# Side-chain replacements in an antibody Fv against a DUF6086 protein

The target was a DUF6086 family protein from Actinoplanes, or possibly one domain of it: MTYVFFVDDAEGRTVWSPVSTAGALFTGMVKVVADVDDVPTGLTARADDLHAIDPERFEAFVRRGLSAYASTNHGKIRLALEGVLPTATVLLERCGRPLSPQHDEERTIMQRGQTLGMVW

The starting binder was an antibody Fv with heavy (VH) and light (VL) variable domains: VH: EVQLVQSGAEVKKPGESLNISCKASGYTFTDHYIAWVRQLPGKGLEWMGIINPRRSVTRYSPSFQGQVTISADKSISTAYLQWRSLKASDSAVYYCAREGNDESFYVLWGRGTLVTVSS VL: QSVLTQPPSVSGAPGQRVTISCAGSSSNIGAHLSVYWYQQLPGTAPKLLIYGNNKRPSGVPDRFSGSKSGTSASLAITGLQAEDEADYYCQSFDISLGPVEVFGTGTKVTVL

The two are predicted to dock like this:
């Protein structure tokens, strides 16, 4: 079974089609991280296995996460963000919104995303 | 009360323009997608397209791309379906429908707008 | 464009079981995308009957059940009643040209 993530625009371009377990884990972890700060994820379920990405809200979510990752010394918070940010930064780049890292920590976690081999 | 109220029945001639409306009430208009669905006389349901009112982003079924325009006015919580030039084959009932909170399925429907186009 | 194929009609006596097939393709049901079912009573707007392949909204009787396998889905009505006489439509997403939604061709259920 496959999840599909697509850009919420007129074309509906697919940017990630993971196996269902990976998709479910990612969407679940994003929601948990966003709920801590009561912010939008930028992900909208169109069906159980189909999610639209709002590029503007998702960019804001990813930028907030990168900033928190770079500024925290709390090990459990860093581990939680390491489960989300590598994938999220790749998805955002595929939405046409690549980010420039502001800190070495951000560069490292974004580079980790590039090694994941995420299917389109 | 949460509802979608559609504009009234229309009788038109081929070549005329038309704009029918779907006014939302009882919920935050910009939180949910609105779709338009056509039903030809004695036929089934056809998904025409959808709009995200918050971002003004539309997506159309290939069968309807370029044939109609879907739009929304956030200030009055209203979605629109528009024709530049009607054809007799556009005679149908047109429904607007709203998605559920967390999933793309249509739990809230308008009562439909009957459009009759005759020469 | 893409359409989900349903039988034009099915019929049964009160108390019987009827099933409605919904045949899709690899770009919709076969892509593991969820199937939804709608009931349309004569002269009314459609109502959601089944979501997420097999889940019932509050107020929908448990004699309605949905299932999905391969590229197809099915709606079953057990204990058929006179008020079940209506048109039924399946719905799924199709990803062949970006996500669009497609309805089934519709099935008229007749109670004998």
């Amino acid at each position: 079974m496959t999840y599909v993530f697509f850009v919420d625009d007129a074309e509906g371009r697919t940017v990630w089609s993971p196996v269902s377990t990976a998709g479910a884990l990612f969407t679940g972890m994003v929601k948990v991280v966003a709920d801590v700060d009561d912010v939008p994820t930028g992900l909208t379920a169109r069906a159980d296995d189909l999610h639209a990405i709002d590029p503007e809200r998702f960019e804001a979510f990813v930028r907030r996460g990168l900033s928190a990752y770079a500024s925290t010394n709390h090990g459990k918070i860093r581990l939680a963000l390491e489960g989300v940010l590598p994938t999220a930064t790749v998805l955002l780049e595929r939405c046409g919104r690549p980010l420039s890292p502001q800190h070495d920590e951000e560069r490292t976690i974004m580079q980790r995303g590039q090694t994941l081999g995420m299917v389109w | 009360e949460v509802q979608l109220v559609q504009s009234g029945a229309e009788v038109k001639k081929p070549g005329e323009s038309l704009n029918i409306s779907c006014k939302a009430s009882g919920y935050t208009f910009t939180d949910h997608y609105i779709a338009w669905v056509r039903q030809l006389p004695g036929k089934g349901l056809e998904w025409m397209g959808i709009i995200n009112p918050r971002r003004s982003v539309t997506r159309y079924s290939p069968s309807f791309q370029g044939q109609v325009t879907i739009s929304a006015d956030k200030s009055i919580s209203t979605a629109y379906l528009q024709w530049r030039s009607l054809k007799a084959s556009d005679s149908a009932v047109y429904y607007c429908a709203r998605e559920g909170n967390d999933e793309s399925f249509y739990v809230l429907w308008g009562r439909g707008t009957l459009v009759t186009v005759s020469s | 464009q893409s359409v989900l194929t349903q039988p034009p009609s099915v019929s049964g006596a009160p108390g019987q079981r009827v099933t409605i097939s919904c045949a899709g393709s690899s770009s919709n049901i076969g892509a593991h995308l969820s199937v939804y079912w709608y009931q349309q009573l004569p002269g009314t707007a459609p109502k959601l009957l089944i979501y997420g392949n097999n889940k019932r909204p509050s107020g929908v009787p448990d004699r309605f059940s949905g299932s999905k396998s391969g590229t197809s889905a099915s709606l079953a009505i057990t204990g058929l009643q006179a008020e079940d006489e209506a048109d039924y439509y399946c719905q799924s997403f199709d990803i062949s040209l970006g996500p669009v939604e497609v309805f089934g061709t519709g099935t008229k259920v007749t109670v004998l």

The site covered the target's N-terminal stretch, from Met1 to Thr14, and a second stretch from Thr44 to Arg57. Both were mostly strand and loop, with several acidic side chains. Numbering runs sequentially along each chain, and residues without a VH or VL label belong to the target.

All structures and binding effects here were computed, and none was tested experimentally. Each step made one replacement in the reference, the best design up to that point.

## Step 1: VH Tyr33Gly

VH Tyr33, in CDR-H1, hydrogen-bonded to Asp8 and lay against Asp8 and Arg46. With the starting reference as the baseline, Tyr33Gly sharply lowered predicted affinity. No reliable bound structure emerged. Glycine offers neither ring nor hydroxyl, so the change probably removed a support spanning both stretches of the site.

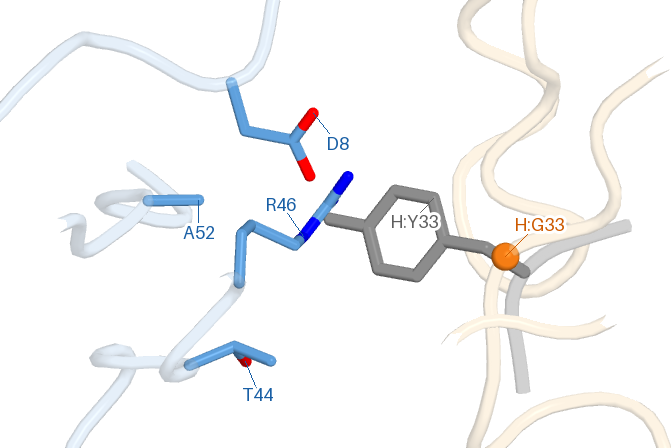
VH Tyr33Gly with Asp8, Thr44, Arg46 and Ala52, showing the old side chain in gray, the new in orange and target residues in blue. In every panel, a dashed line is a polar contact in that particular model; the text counts only contacts that most of the models share.

## Step 2: VL Pro99Val

VL Pro99, in CDR-L3, rested against Phe6, Gly12 and Leu50. Pro99Val left the modelled hold on the target tighter, and this design became the reference. Valine kept the Phe6 contact and formed a backbone-to-backbone hydrogen bond with Gly12, while VH Arg59 gained contact with Gly12 and a hydrogen bond to the Asp9 backbone. Proline lacks an amide hydrogen and constrains the chain, so valine probably allowed better backbone pairing.

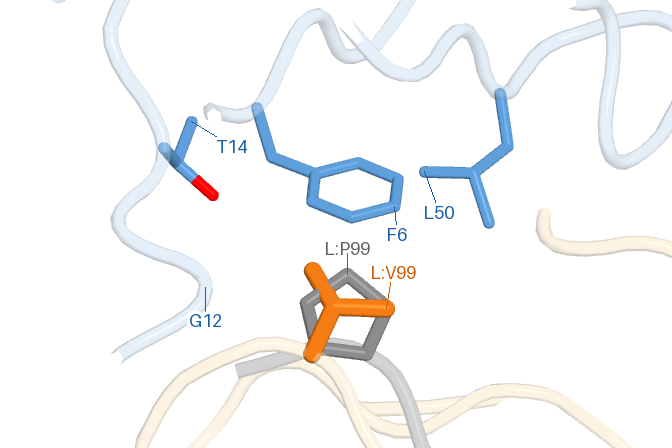
VL Pro99Val with Phe6, Gly12, Thr14 and Leu50.

## Step 3: VL Val99Tyr

VL Val99 now touched Phe6 and paired with the Gly12 backbone. As a result of Val99Tyr, much predicted affinity was lost, and valine stayed. The complex could not be modelled with confidence. Tyrosine also has an amide hydrogen, so the likelier problem was a ring too bulky for this spot.

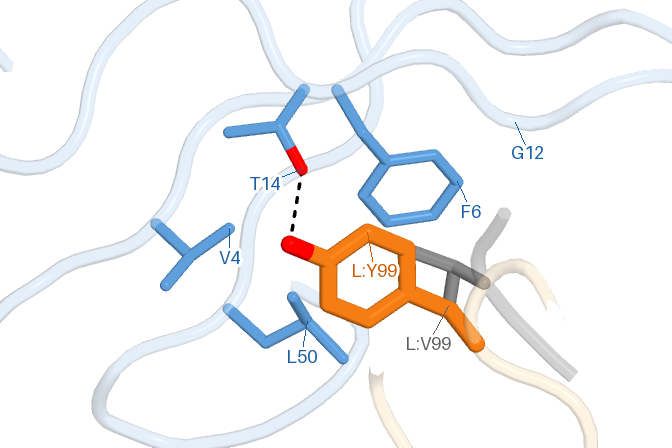
VL Val99Tyr with Val4, Phe6, Gly12, Thr14 and Leu50.

## Step 4: VL Glu101Tyr

VL Glu101, in CDR-L3, formed a salt bridge with Arg46. Glu101Tyr kept computed affinity near baseline and was not adopted. Tyrosine only grazed Arg46, but VH Asp102 gained contact with Thr44 and Ala45, including a hydrogen bond to the Ala45 backbone. These gains may have offset the lost bridge, or VH Glu99, another partner of Arg46, may have sufficed.

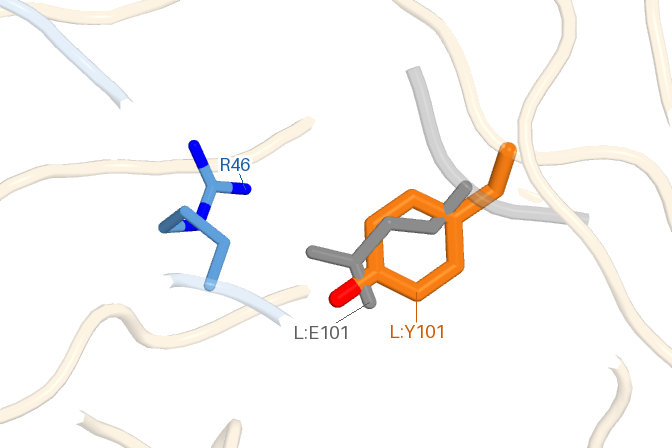
VL Glu101Tyr with Arg46.

## Step 5: VH Arg55Gln

VH Arg55, in CDR-H2, made salt bridges with Asp8, Asp54 and Glu56, hydrogen-bonded to the Asp8 backbone, and lay against Asp54 and Pro55. Arg55Gln left the predicted hold looser than the reference's. Glutamine touched and hydrogen-bonded to Asp54 alone, while VH Arg59 picked up a salt bridge with Asp8. A shorter, neutral side chain apparently could not tie this acidic cluster together.

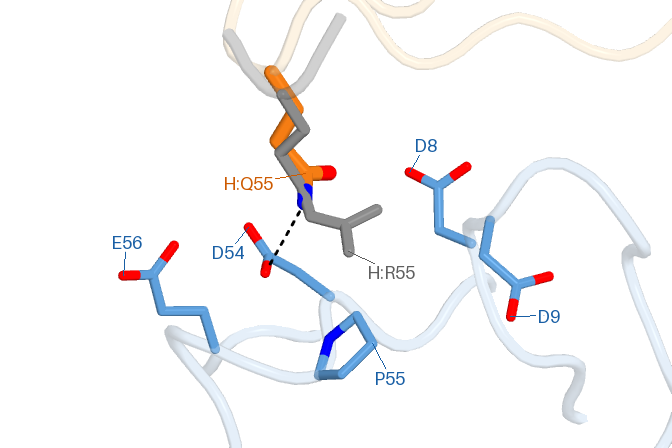
VH Arg55Gln with Asp8, Asp9, Asp54, Pro55 and Glu56.

## Step 6: VH Arg59His

VH Arg59, also in CDR-H2, hydrogen-bonded to the Asp9 backbone and touched Ala10 and Gly12, although it sat near the like-charged Arg46. With Arg59His, affinity was predicted to be lost. Histidine bonded to the Ala10 backbone instead and touched Ala10 and Glu11; VL Ser34 and VL Val99 gained contacts with Asp49 and Leu50, respectively. Arginine's reach and charge along this acidic loop probably outweighed any repulsion from Arg46.

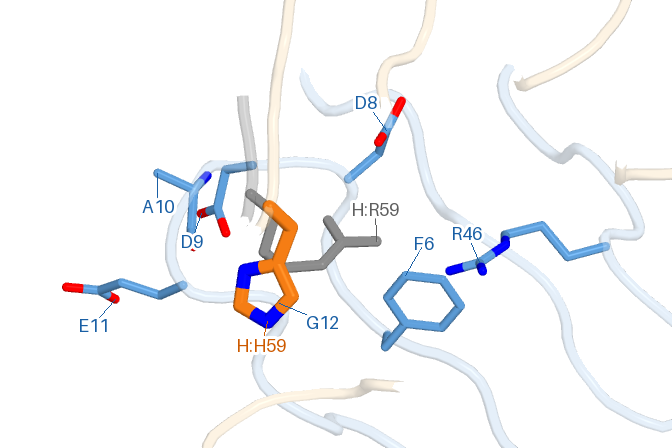
VH Arg59His with the Asp8 to Gly12 loop, Phe6 and Arg46.

## Step 7: VH Val57Leu

VH Val57, in CDR-H2, sat against Asp9. Relative to the reference, Val57Leu lowered modelled affinity. Leucine touched Asp8 as well, and VH Ser104 reached Arg46, but VH Arg59 lost Gly12 and VL Phe93 lost Ala47. The longer side chain may have nudged the binder out of its better seating.

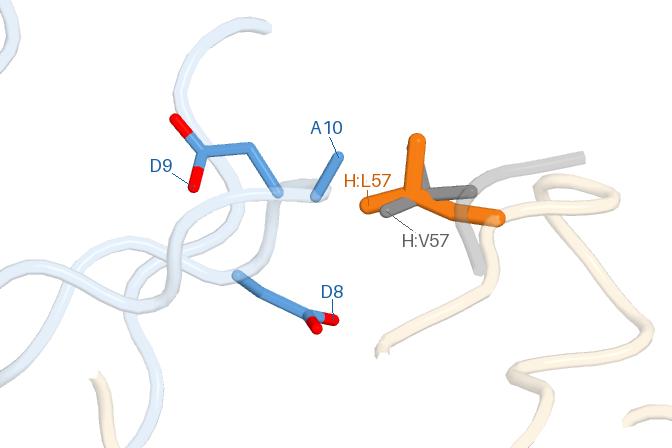
VH Val57Leu with Asp8, Asp9 and Ala10.

## Step 8: VL Leu97Thr

VL Leu97, in CDR-L3, had no persistent contact with the target. Leu97Thr left the computed hold about as it was, so leucine remained. Threonine also stayed clear of the target, which probably explains the tolerance. Elsewhere, VL contacts with Asp49 and Leu50 appeared and one with Ala47 disappeared.

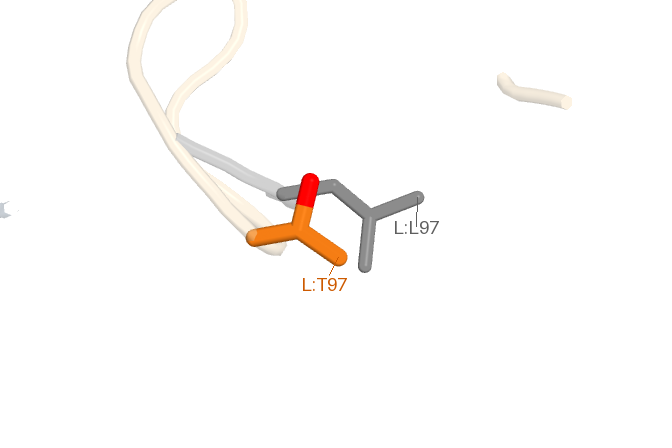
VL Leu97Thr, with no target residue close enough to be drawn.

## Step 9: VH Val57His

The reference still had VH Val57 against Asp9. As a result of Val57His, predicted affinity fell steeply. No dependable binding arrangement was found. Together with the leucine result, this suggested limited room beside Asp9, with a rigid ring harder to accommodate than a flexible chain.

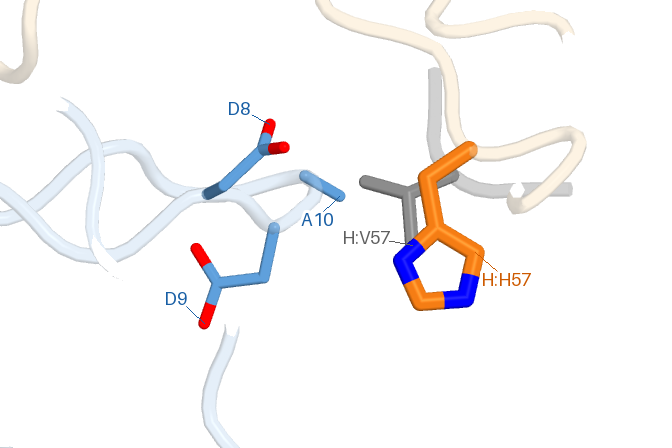
VH Val57His with Asp8, Asp9 and Ala10.

## Step 10: VH Gly100Glu

VH Gly100, in CDR-H3, only brushed Arg46. Against the reference, Gly100Glu lowered expected affinity. Glutamate found no lasting partner on the target. VH Ser104 gained hydrogen bonds to the Arg46 backbone, and VH Arg59 gained a salt bridge with Asp8 while losing Gly12. The contacts gave no clear explanation, though the loop may have needed glycine's flexibility.

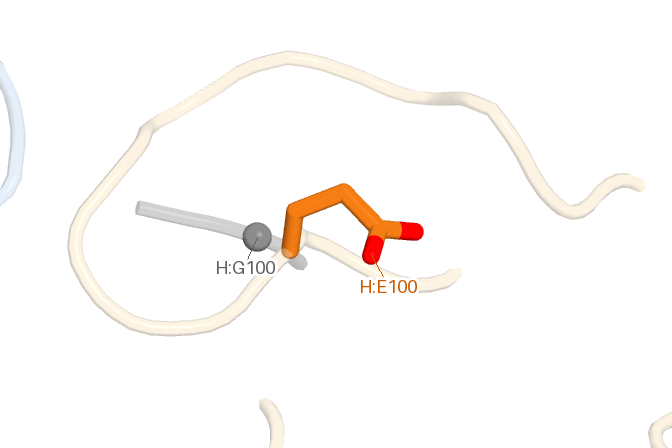
VH Gly100Glu, with no target residue near enough to show.

## Step 11: VL Ser34Ile

VL Ser34, in CDR-L1, made only glancing contact with Ala47 and Asp48. Ser34Ile left the modelled hold looser. Isoleucine pressed against Asp48 and Asp49 and hydrogen-bonded to Asp49 through its backbone, but VH Arg59 lost its contacts with Asp9 and Gly12. A bulky, nonpolar group probably suited these carboxylates poorly and may have shifted the whole binder.

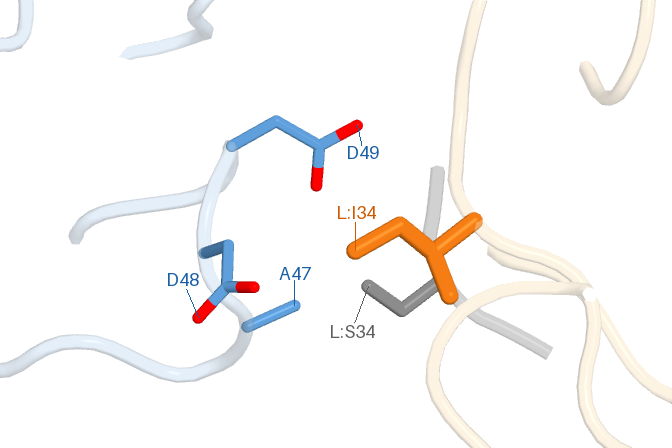
VL Ser34Ile with Ala47, Asp48 and Asp49.

## Step 12: VL Leu33Asp

VL Leu33, in CDR-L1, rested on Leu50. Through Leu33Asp, predicted affinity was gained, and this design became the reference, with VL Val99 carried forward. Aspartate touched Met1 and hydrogen-bonded through its backbone to Asp49, despite their like charges. The VL Ala31 backbone gained a hydrogen bond to Thr2, while VL His32 lost Met1 and VL Phe93 lost Ala47. The benefit probably came from a reseated CDR-L1, since aspartate formed no salt bridge.

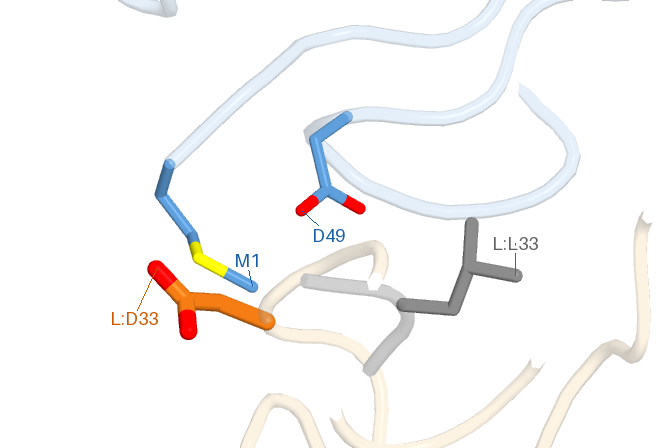
VL Leu33Asp with Met1 and Asp49, the old binder laid onto the new pose.

## Step 13: VL Val99Pro

In the new reference, VL Val99 still touched Phe6 and paired with the Gly12 backbone. From this baseline, Val99Pro greatly lowered computed affinity. Proline touched Phe6, Gly12 and Leu50, and VL His32 reached Asp49, but the backbone hydrogen bond vanished, as did the contact between VH Arg59 and Gly12. This reversal supported the inference that backbone pairing mattered more here than extra packing.

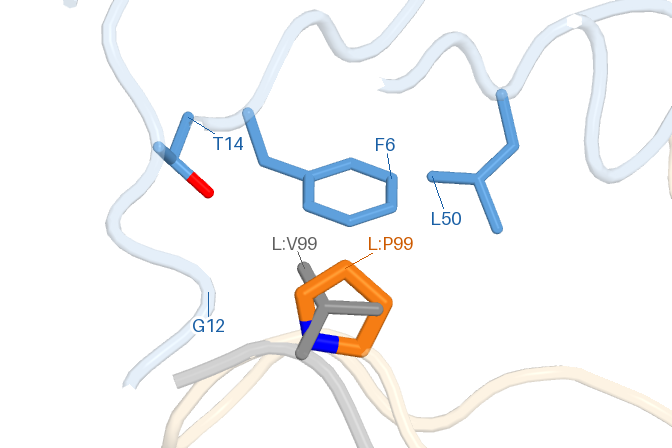
VL Val99Pro with Phe6, Gly12, Thr14 and Leu50.

## Step 14: VL Gly98Asn

VL Gly98, in CDR-L3, lightly touched Glu11 and Gly12. Gly98Asn left the predicted hold far looser than the reference's. Asparagine lay against Glu11 and hydrogen-bonded to its backbone, while VH Arg59 lost its bond to Asp9. Glycine may have permitted a close approach or a turn that asparagine disturbed.

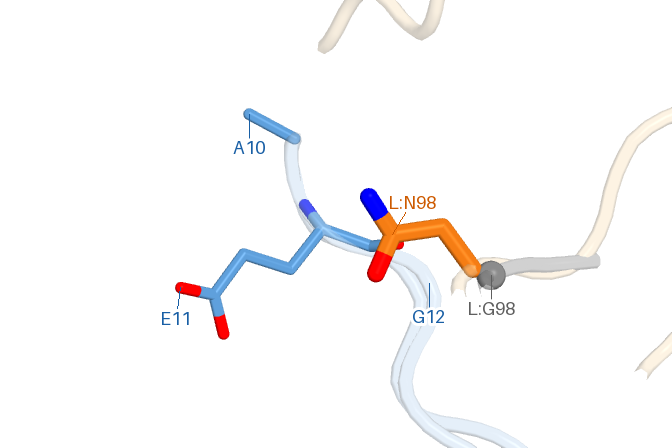
VL Gly98Asn with Ala10, Glu11 and Gly12.

## The resulting design

The best design came from step 12 and carried VL Pro99Val and VL Leu33Asp. Its interface was modelled with confidence, and its predicted binding was far better than the start's.

Its sequence was: VH: EVQLVQSGAEVKKPGESLNISCKASGYTFTDHYIAWVRQLPGKGLEWMGIINPRRSVTRYSPSFQGQVTISADKSISTAYLQWRSLKASDSAVYYCAREGNDESFYVLWGRGTLVTVSS VL: QSVLTQPPSVSGAPGQRVTISCAGSSSNIGAHDSVYWYQQLPGTAPKLLIYGNNKRPSGVPDRFSGSKSGTSASLAITGLQAEDEADYYCQSFDISLGVVEVFGTGTKVTVL

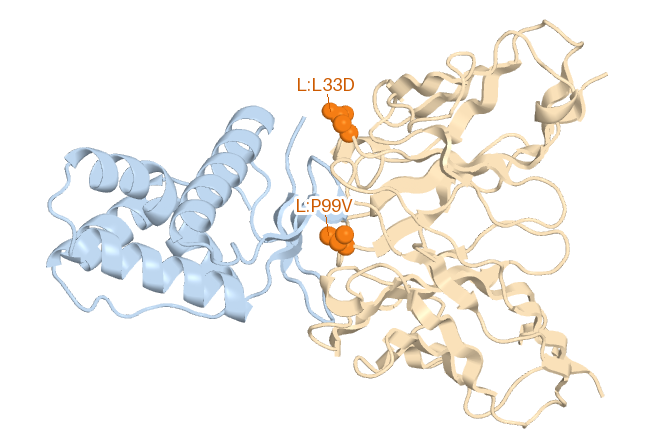
The whole final complex, with the target pale blue, the binder pale orange and side chains that differ from the start as orange spheres.

## What this target wants from a binder

The predictions favored a binder that gripped the Asp8 to Gly12 loop from both chains. On VH, that meant tyrosine at 33 against Asp8 and Arg46, arginine at 55 between Asp8 and Asp54, and arginine at 59 along the loop. On VL, it meant a compact, nonpolar residue at 99, such as valine, able to touch Phe6 and pair its backbone with Gly12.

Aspartate was favored over leucine at VL 33, where CDR-L1 met Met1, Thr2 and Asp49. VH Glu99 and VL Phe93 against Arg46, VH Arg54 against Asp54, and VL Lys55 against Asp48 persisted but were never varied. VL 97 and VL 101 each tolerated the replacement tried.

The models argued against proline or tyrosine at VL 99, side chains larger than valine at VH 57, a bulky hydrophobe at VL 34, and replacing the glycines at VH 100 and VL 98. New local contacts often came with weaker predicted binding when VH Arg59 lost part of its grip, so each replacement was best judged across the whole interface.